Target, a zinc-ribbon domain containing protein from the Terrabacteria group: MSFEDKNLTCRECSQTFVWTAGEQAFYAEKGLVNVPSRCPQCRASRRANGNSSNSSANAPRANRNENRVQHPVTCASCGKETTVPFVPKYDRPVYCSDCFDQQRAGLAR

Starting minibinder, 89 residues: NPPPRRYRVMIEIDGNEMIFRSRRGESLYALLRRTLRIIDEYLRMHGEPLSSEAFMELDYSVMQLGPGEEYRDRLDGNIIRITIERLPQ

A model of the two together, with the target as the first chain:
Amino acid sequence: MSFEDKNLTCRECSQTFVWTAGEQAFYAEKGLVNVPSRCPQCRASRRANGNSSNSSANAPRANRNENRVQHPVTCASCGKETTVPFVPKYDRPVYCSDCFDQQRAGLAR
Amino acid sequence: NPPPRRYRVMIEIDGNEMIFRSRRGESLYALLRRTLRIIDEYLRMHGEPLSSEAFMELDYSVMQLGPGEEYRDRLDGNIIRITIERLPQ
Repeated sequence: MSFEDKNLTCRECSQTFVWTAGEQAFYAEKGLVNVPSRCPQCRASRRANGNSSNSSANAPRANRNENRVQHPVTCASCGKETTVPFVPKYDRPVYCSDCFDQQRAGLAR
Repeated sequence: NPPPRRYRVMIEIDGNEMIFRSRRGESLYALLRRTLRIIDEYLRMHGEPLSSEAFMELDYSVMQLGPGEEYRDRLDGNIIRITIERLPQ
């Protein structure tokens, strides 16, 4: 199965953008059932200032860790003292960045 | 007969949606781990991988999601929304 670049129409700005062969392969590999709906420029605009940059409507994650305050924790793997930006629950292990990165690579396994 | 697909996941990153269903025999736990992998690989493919700190927060939050619940946060500038919907039998 081979993919070639395709043109799609952005739902937001109506401009044509390229859906690259590589991204098509990603969608197929992951079993995604849809196609991208917005061009890269509209995605960048949403990152920079769109409905996601507002602080009042929904910016704070009040139901979890509203201000991203660092919390001291002891790594469950190596015992290193570190911090995390969420309130750790005692019933779940928390890891330092180094140990977590190794487990993150294991997510790909 | 194969196990029914029980869940549909929608990931939205900066307004772009990635939609998929649970696989045959896939537990909610395995589905959530796969959701995390998709997000990580997607952002990496676009040259914007999440930092270890951000992905750790994402992992912690996503692994607590249940059907009908929504995750929404800004992590390393990326606006990420995830919803999980239980499909009829």

The site has two parts. Target Phe26, Lys30, Leu32 to Asn34, Arg43 and Arg47 meet the binder's second strand, first helix and nearby loops. Target Arg68, Pro85, Phe86, Phe100 and Arg104 lie mainly against its second helix. All structures here are computed, so every effect on binding is a prediction rather than a measurement. Each mutant is built on, and compared with, the best design so far, called the template.

## Mutant 1

What does S52T+E53L+Y60F do?

It ranks about the same, so the template stays. In the binder's second helix, Thr52 keeps the hydrogen bond to target Asp101 and adds packing against Ser97. Binder Leu53 and Phe60 give up hydrogen bonds to target Gln70 and the Lys89 backbone, respectively. Gains and losses may cancel.

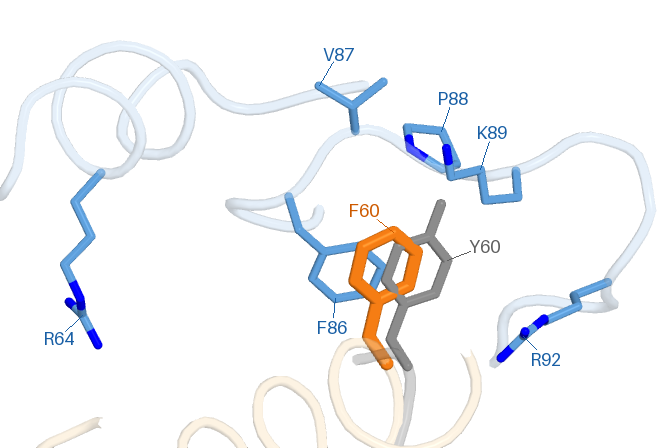
Y60F beside target Phe86, Pro88 and Lys89, with the old side chain gray, the new one orange and target residues blue. These views use one predicted model apiece and draw its polar contacts as dashes; the description keeps to bonds found in a majority of the models.

## Mutant 2

How does R33E+H46R+I79M fare?

Predicted affinity hardly moves, and the swaps are dropped. All three original residues only graze the target. Met79, on the binder's fourth strand, now rests against target Gly50, while binder Arg46 brings a like charge near target Arg47.

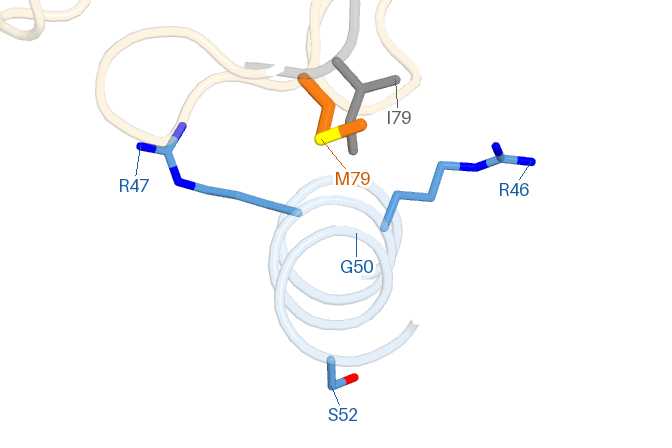
I79M near target Arg46, Arg47 and Gly50.

## Mutant 3

Where does R37M+E48Q+M56R rank?

Level with the template, which stays. Binder Met37 loses contact with target Leu107, Gln48 loses the salt bridge to target Arg47, and Arg56 leaves target Phe86 and Phe100 for Ser97. New contacts elsewhere, including a hydrogen bond from binder Arg33 to target Gln103, may compensate.

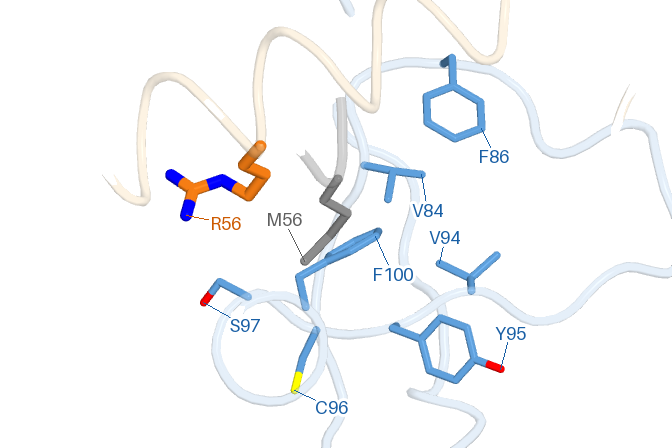
M56R among target Phe86, Ser97 and Phe100.

## Mutant 4

What follows from E48R+Y60W?

The pair is expected to enhance affinity and becomes the template. In the binder's second helix, Trp60 keeps target Phe86 and Arg92 and exchanges Lys89 for Pro88 and Val94. The larger ring plausibly suits this mostly nonpolar patch. Binder loop residue Arg48 lies against target Arg47, with like charges replacing a salt bridge. Tryptophan seems the likelier contributor, but neither swap is tested alone.

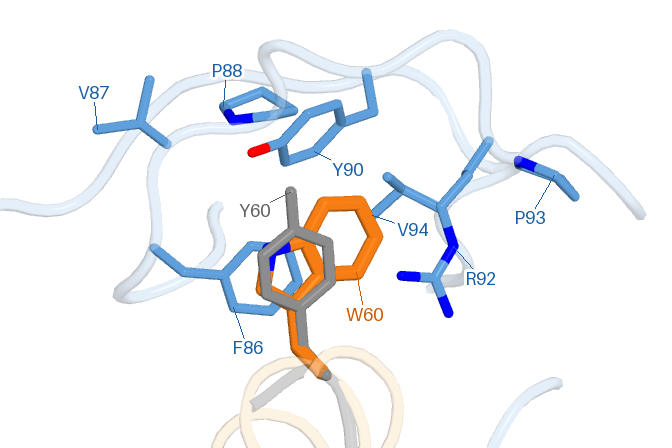
Y60W with target Phe86, Pro88, Arg92 and Val94.

## Mutant 5

How does R48D+F55E+M63Y compare?

It ranks about equally and is set aside. Binder Asp48 restores the salt bridge to target Arg47. The pose shifts, and the second helix loses Phe55's packing against target Phe100 and Arg104. Binder Tyr63 reaches target Phe100 and Leu107, so one ring may stand in for another.

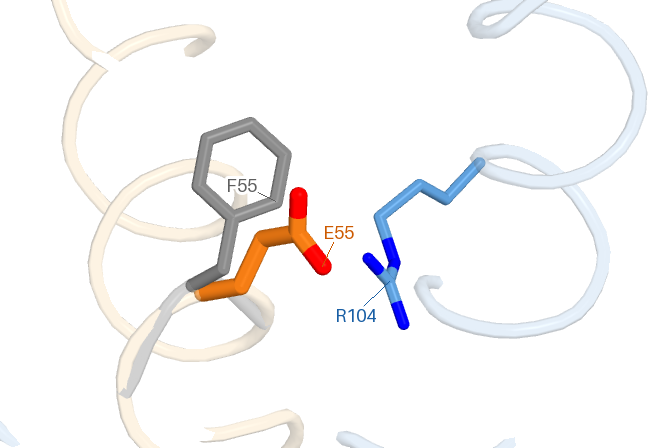
F55E near target Arg104, with the old binder laid onto the new pose.

## Mutant 6

Does I19V+E53K change the ranking?

Not appreciably, and the template stands. Binder Val19 keeps isoleucine's packing and backbone hydrogen bonds with target Val33 and Asn34, as befits a similar branched strand residue. Binder Lys53 lets go of target Gln70 and Pro85, suggesting those contacts matter little.

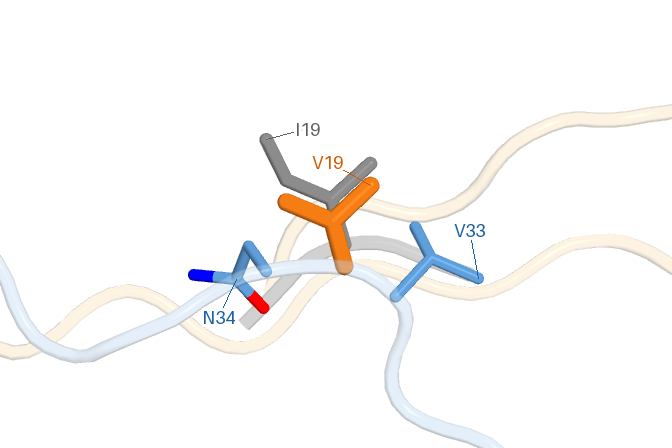
I19V against target Val33 and Asn34.

## Mutant 7

What is the effect of N16Y+E41I+M56Y?

The mutant ranks lower and is discarded. On the binder's second strand, Tyr16 reaches target Glu23 but loses asparagine's hydrogen bond to the Ser37 backbone. In its first helix, Ile41 cannot keep the salt bridge to target Lys30. Either loss might outweigh the new bond from binder Tyr56 to the backbone of target Tyr95.

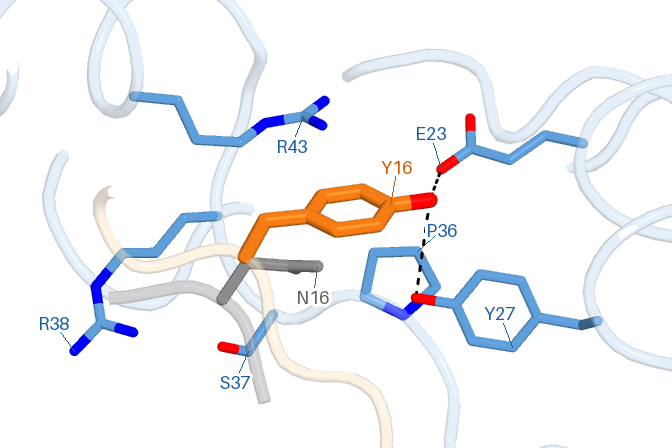
N16Y among target Glu23, Tyr27, Ser37 and Arg43.

## Mutant 8

What happens with R48E+W60Y+I79D?

It is expected to reduce affinity, so the template stays. Binder Glu48 regains its salt bridge to target Arg47, while Tyr60 loses target Val94 and returns to Lys89. This fits a preference for tryptophan, although binder Asp79 also loses its faint contacts and Asn16 its bond to target Ser37.

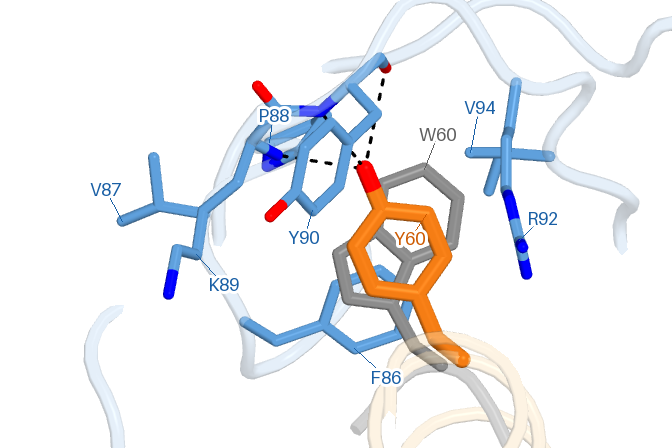
W60Y beside target Phe86, Lys89 and Val94.

## Mutant 9

Where does N16T+F20W+E41G land?

It ranks lower and is not kept. Binder Thr16 bonds to target Arg43 but abandons Tyr27, Pro36 and Ser37. Binder Gly41 loses the salt bridge to target Lys30 and most contact with Phe26, and may also loosen its helix. Binder Trp20 simply lies against target Leu32, as phenylalanine does.

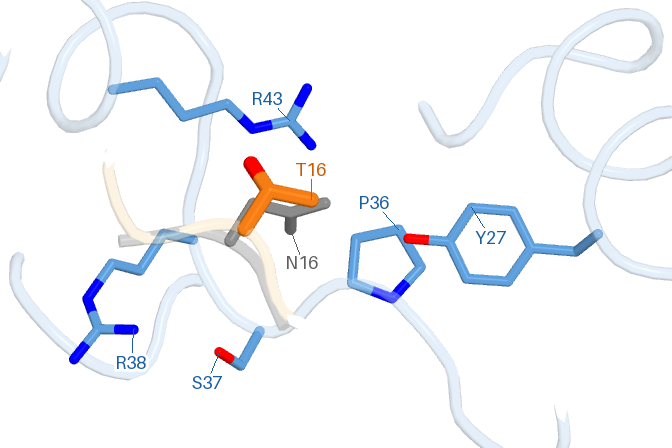
N16T near target Tyr27, Pro36, Ser37 and Arg43.

## Mutant 10

How does D14S+M45Y+E57Q perform?

Expected affinity is essentially unchanged, as is the template. Binder Ser14 loses the salt bridge to target Arg47, Gln57 holds target Arg68 by a hydrogen bond instead of a salt bridge, and Tyr45 trades target Phe26 for a bond to the Glu23 backbone. New salt bridges from binder Glu12 and Glu17 to target Arg46 and Arg38 may cover the losses.

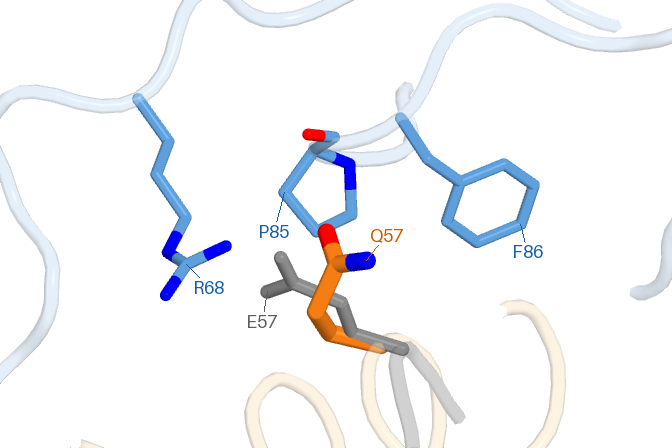
E57Q with target Arg68, Pro85 and Phe86.

## Mutant 11

What comes of E17I+E53N?

The rank holds steady, and neither swap is retained. Binder position 17 bonds to target Asn34 through its backbone, which isoleucine supplies equally well. Binder position 53 again sheds target Gln70 and Pro85 without evident cost.

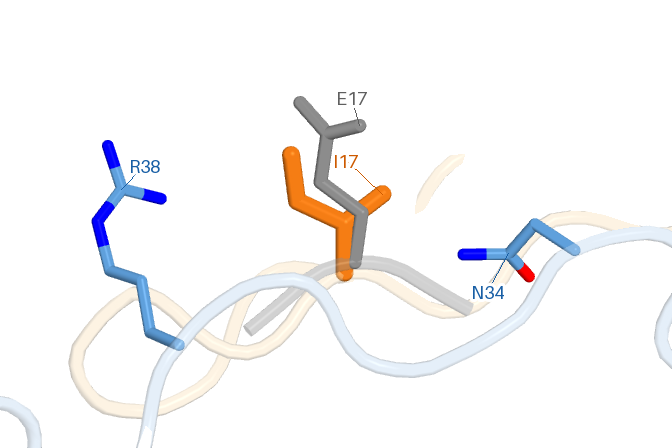
E17I beside target Asn34 and Arg38.

## Mutant 12

What does D14M+I19Y do?

It ranks far lower and is rejected. Binder loop residue Met14 touches target Arg47 but cannot pair with its charge. Binder Tyr19 keeps its backbone bonds but stops packing against target Val33, and neighboring hydrogen bonds to target Ser37 and Arg43 vanish. Since mutant 10 tolerates losing Asp14, the bulky tyrosine is a suspect, though methionine could also be responsible.

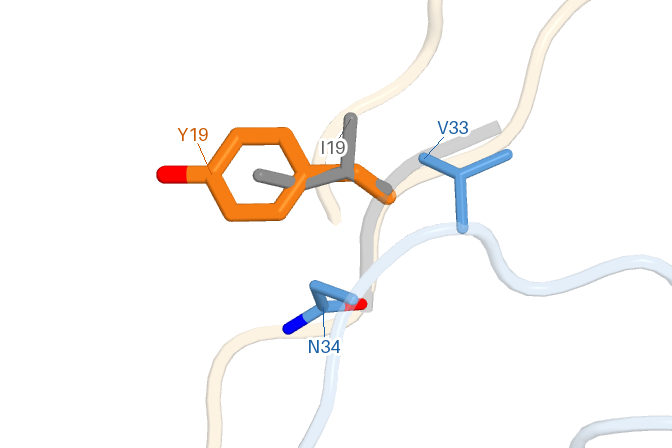
I19Y against target Val33 and Asn34.

## Mutant 13

How does N16I+M56L+W60Y fare?

These swaps are expected to reduce affinity and are dropped. The nonpolar side chain of binder Ile16 cannot hydrogen-bond to target Tyr27 or Ser37. In the binder's second helix, Leu56 loses target Phe86, while Tyr60 retains only that partner. Both parts of the interface thin out, so the cause may be shared.

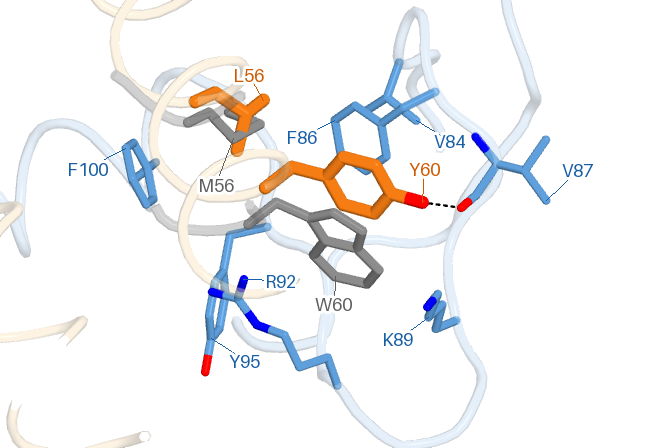
W60Y+M56L near target Phe86, Arg92 and Phe100.

## Mutant 14

Where does F20D+R48Y+E57Q rank?

Roughly even with the template, which remains. Binder Asp20 still touches target Leu32, suggesting that a ring is optional there. Binder Tyr48 removes the like charge beside target Arg47, perhaps offsetting the salt bridge to target Arg68 that Gln57 reduces to a hydrogen bond.

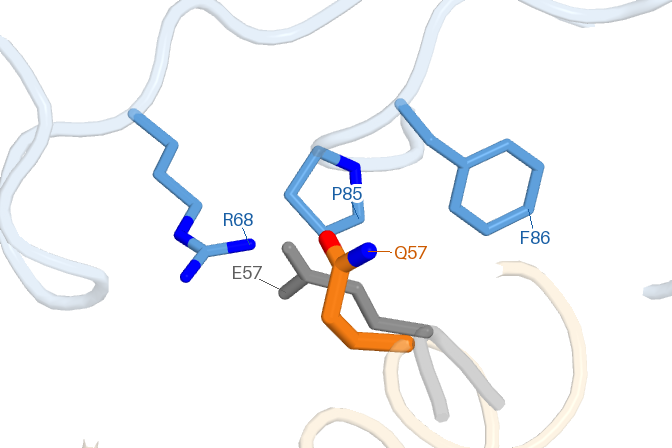
E57Q beside target Arg68, Pro85 and Phe86.

## Mutant 15

What results from M45F+E69M+Y71M?

This mutant ranks higher and becomes the template. In the binder's first helix, Phe45 keeps target Glu23 and Phe26 and adds Gly22, whose lack of a side chain may leave room for the ring. On the binder's third strand, two previously unengaged positions join in: Met69 meets target Phe86 and Lys89, and Met71 meets target Pro85 and Phe86. The pose shifts, breaking some polar contacts to target Asp101 and Arg104. Broader nonpolar packing probably outweighs this, though no single swap can be credited.

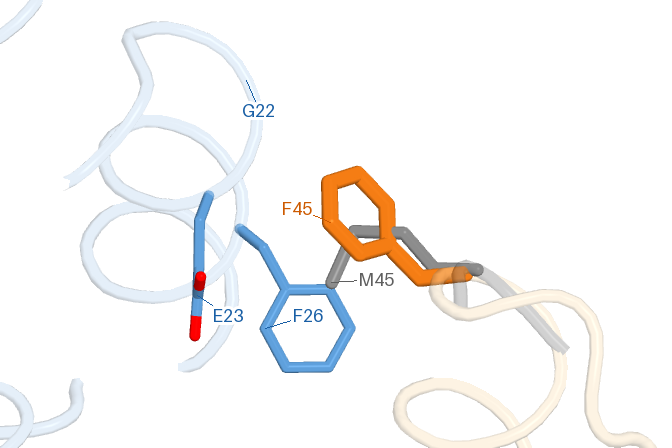
M45F with target Gly22, Glu23 and Phe26, the old binder overlaid on the new pose.

## Mutant 16

How does R21E+R33M+E41D compare?

It ranks lower, leaving the template in place. Binder position 21 stays off the target, Met33 gains target Leu107, and Asp41 keeps target Phe26 and the Lys30 salt bridge. These contacts do not explain the drop. The pose does shift, however, and binder Asp59 loses target Arg104 while binder Trp60 loses target Tyr95 and Cys96.

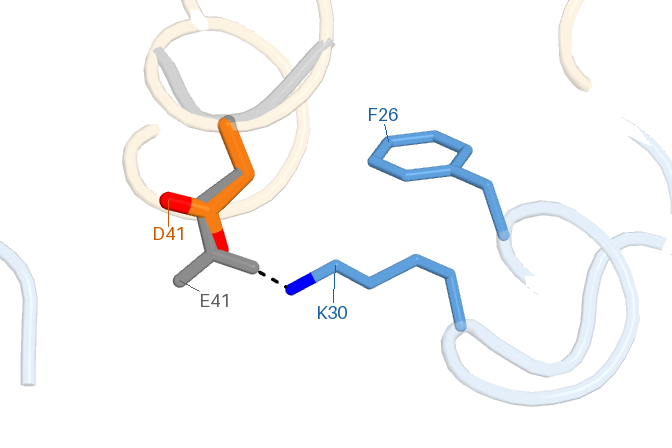
E41D near target Phe26 and Lys30, the old binder overlaid on the new pose.

## What the predictions favor

The best design is mutant 15, which carries M45F+E48R+Y60W+E69M+Y71M and ranks far higher than the start, with a confidently predicted interface.

Its sequence: NPPPRRYRVMIEIDGNEMIFRSRRGESLYALLRRTLRIIDEYLRFHGRPLSSEAFMELDWSVMQLGPGMEMRDRLDGNIIRITIERLPQ

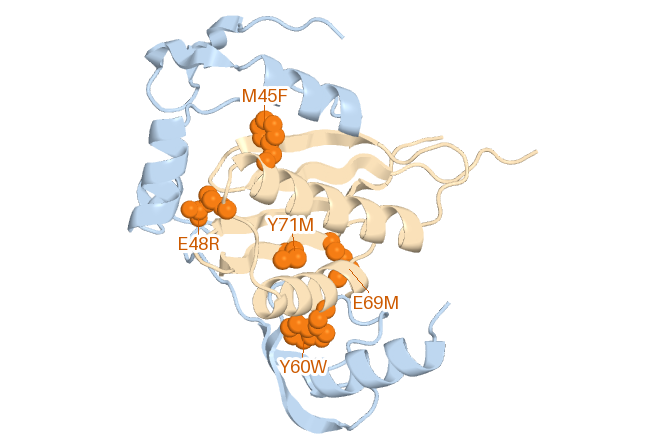
The final complex, with the target pale blue, the binder pale orange and side chains that differ from the start as orange spheres.

The predictions favor broad nonpolar coverage of both parts of the site. Binder Phe45 covers target Gly22, Glu23 and Phe26, and flexible methionines at 69 and 71 meet target Phe86. Position 60 appears to suit tryptophan, which in the final pose lies against target Val84, Cys96, Ser97 and Phe100.

They also favor preserving the binder's second strand and its backbone bonds to target Val33 and Asn34, with isoleucine or valine at 19 and the small, polar Asn16 beside target Tyr27. Acidic binder residues at 14, 41, 57, 59 and 73 pair with target Arg47, Lys30, Arg68 and Arg104, although those at 14 and 57 can be replaced in some combinations. Binder positions 17, 48 and 53 appear permissive.

Replacing binder Asn16 or Glu41 is best avoided, since every mutant that does so ranks lower, though always with other swaps present. The same caution applies to returning Trp60 to tyrosine and, most strongly, to D14M+I19Y.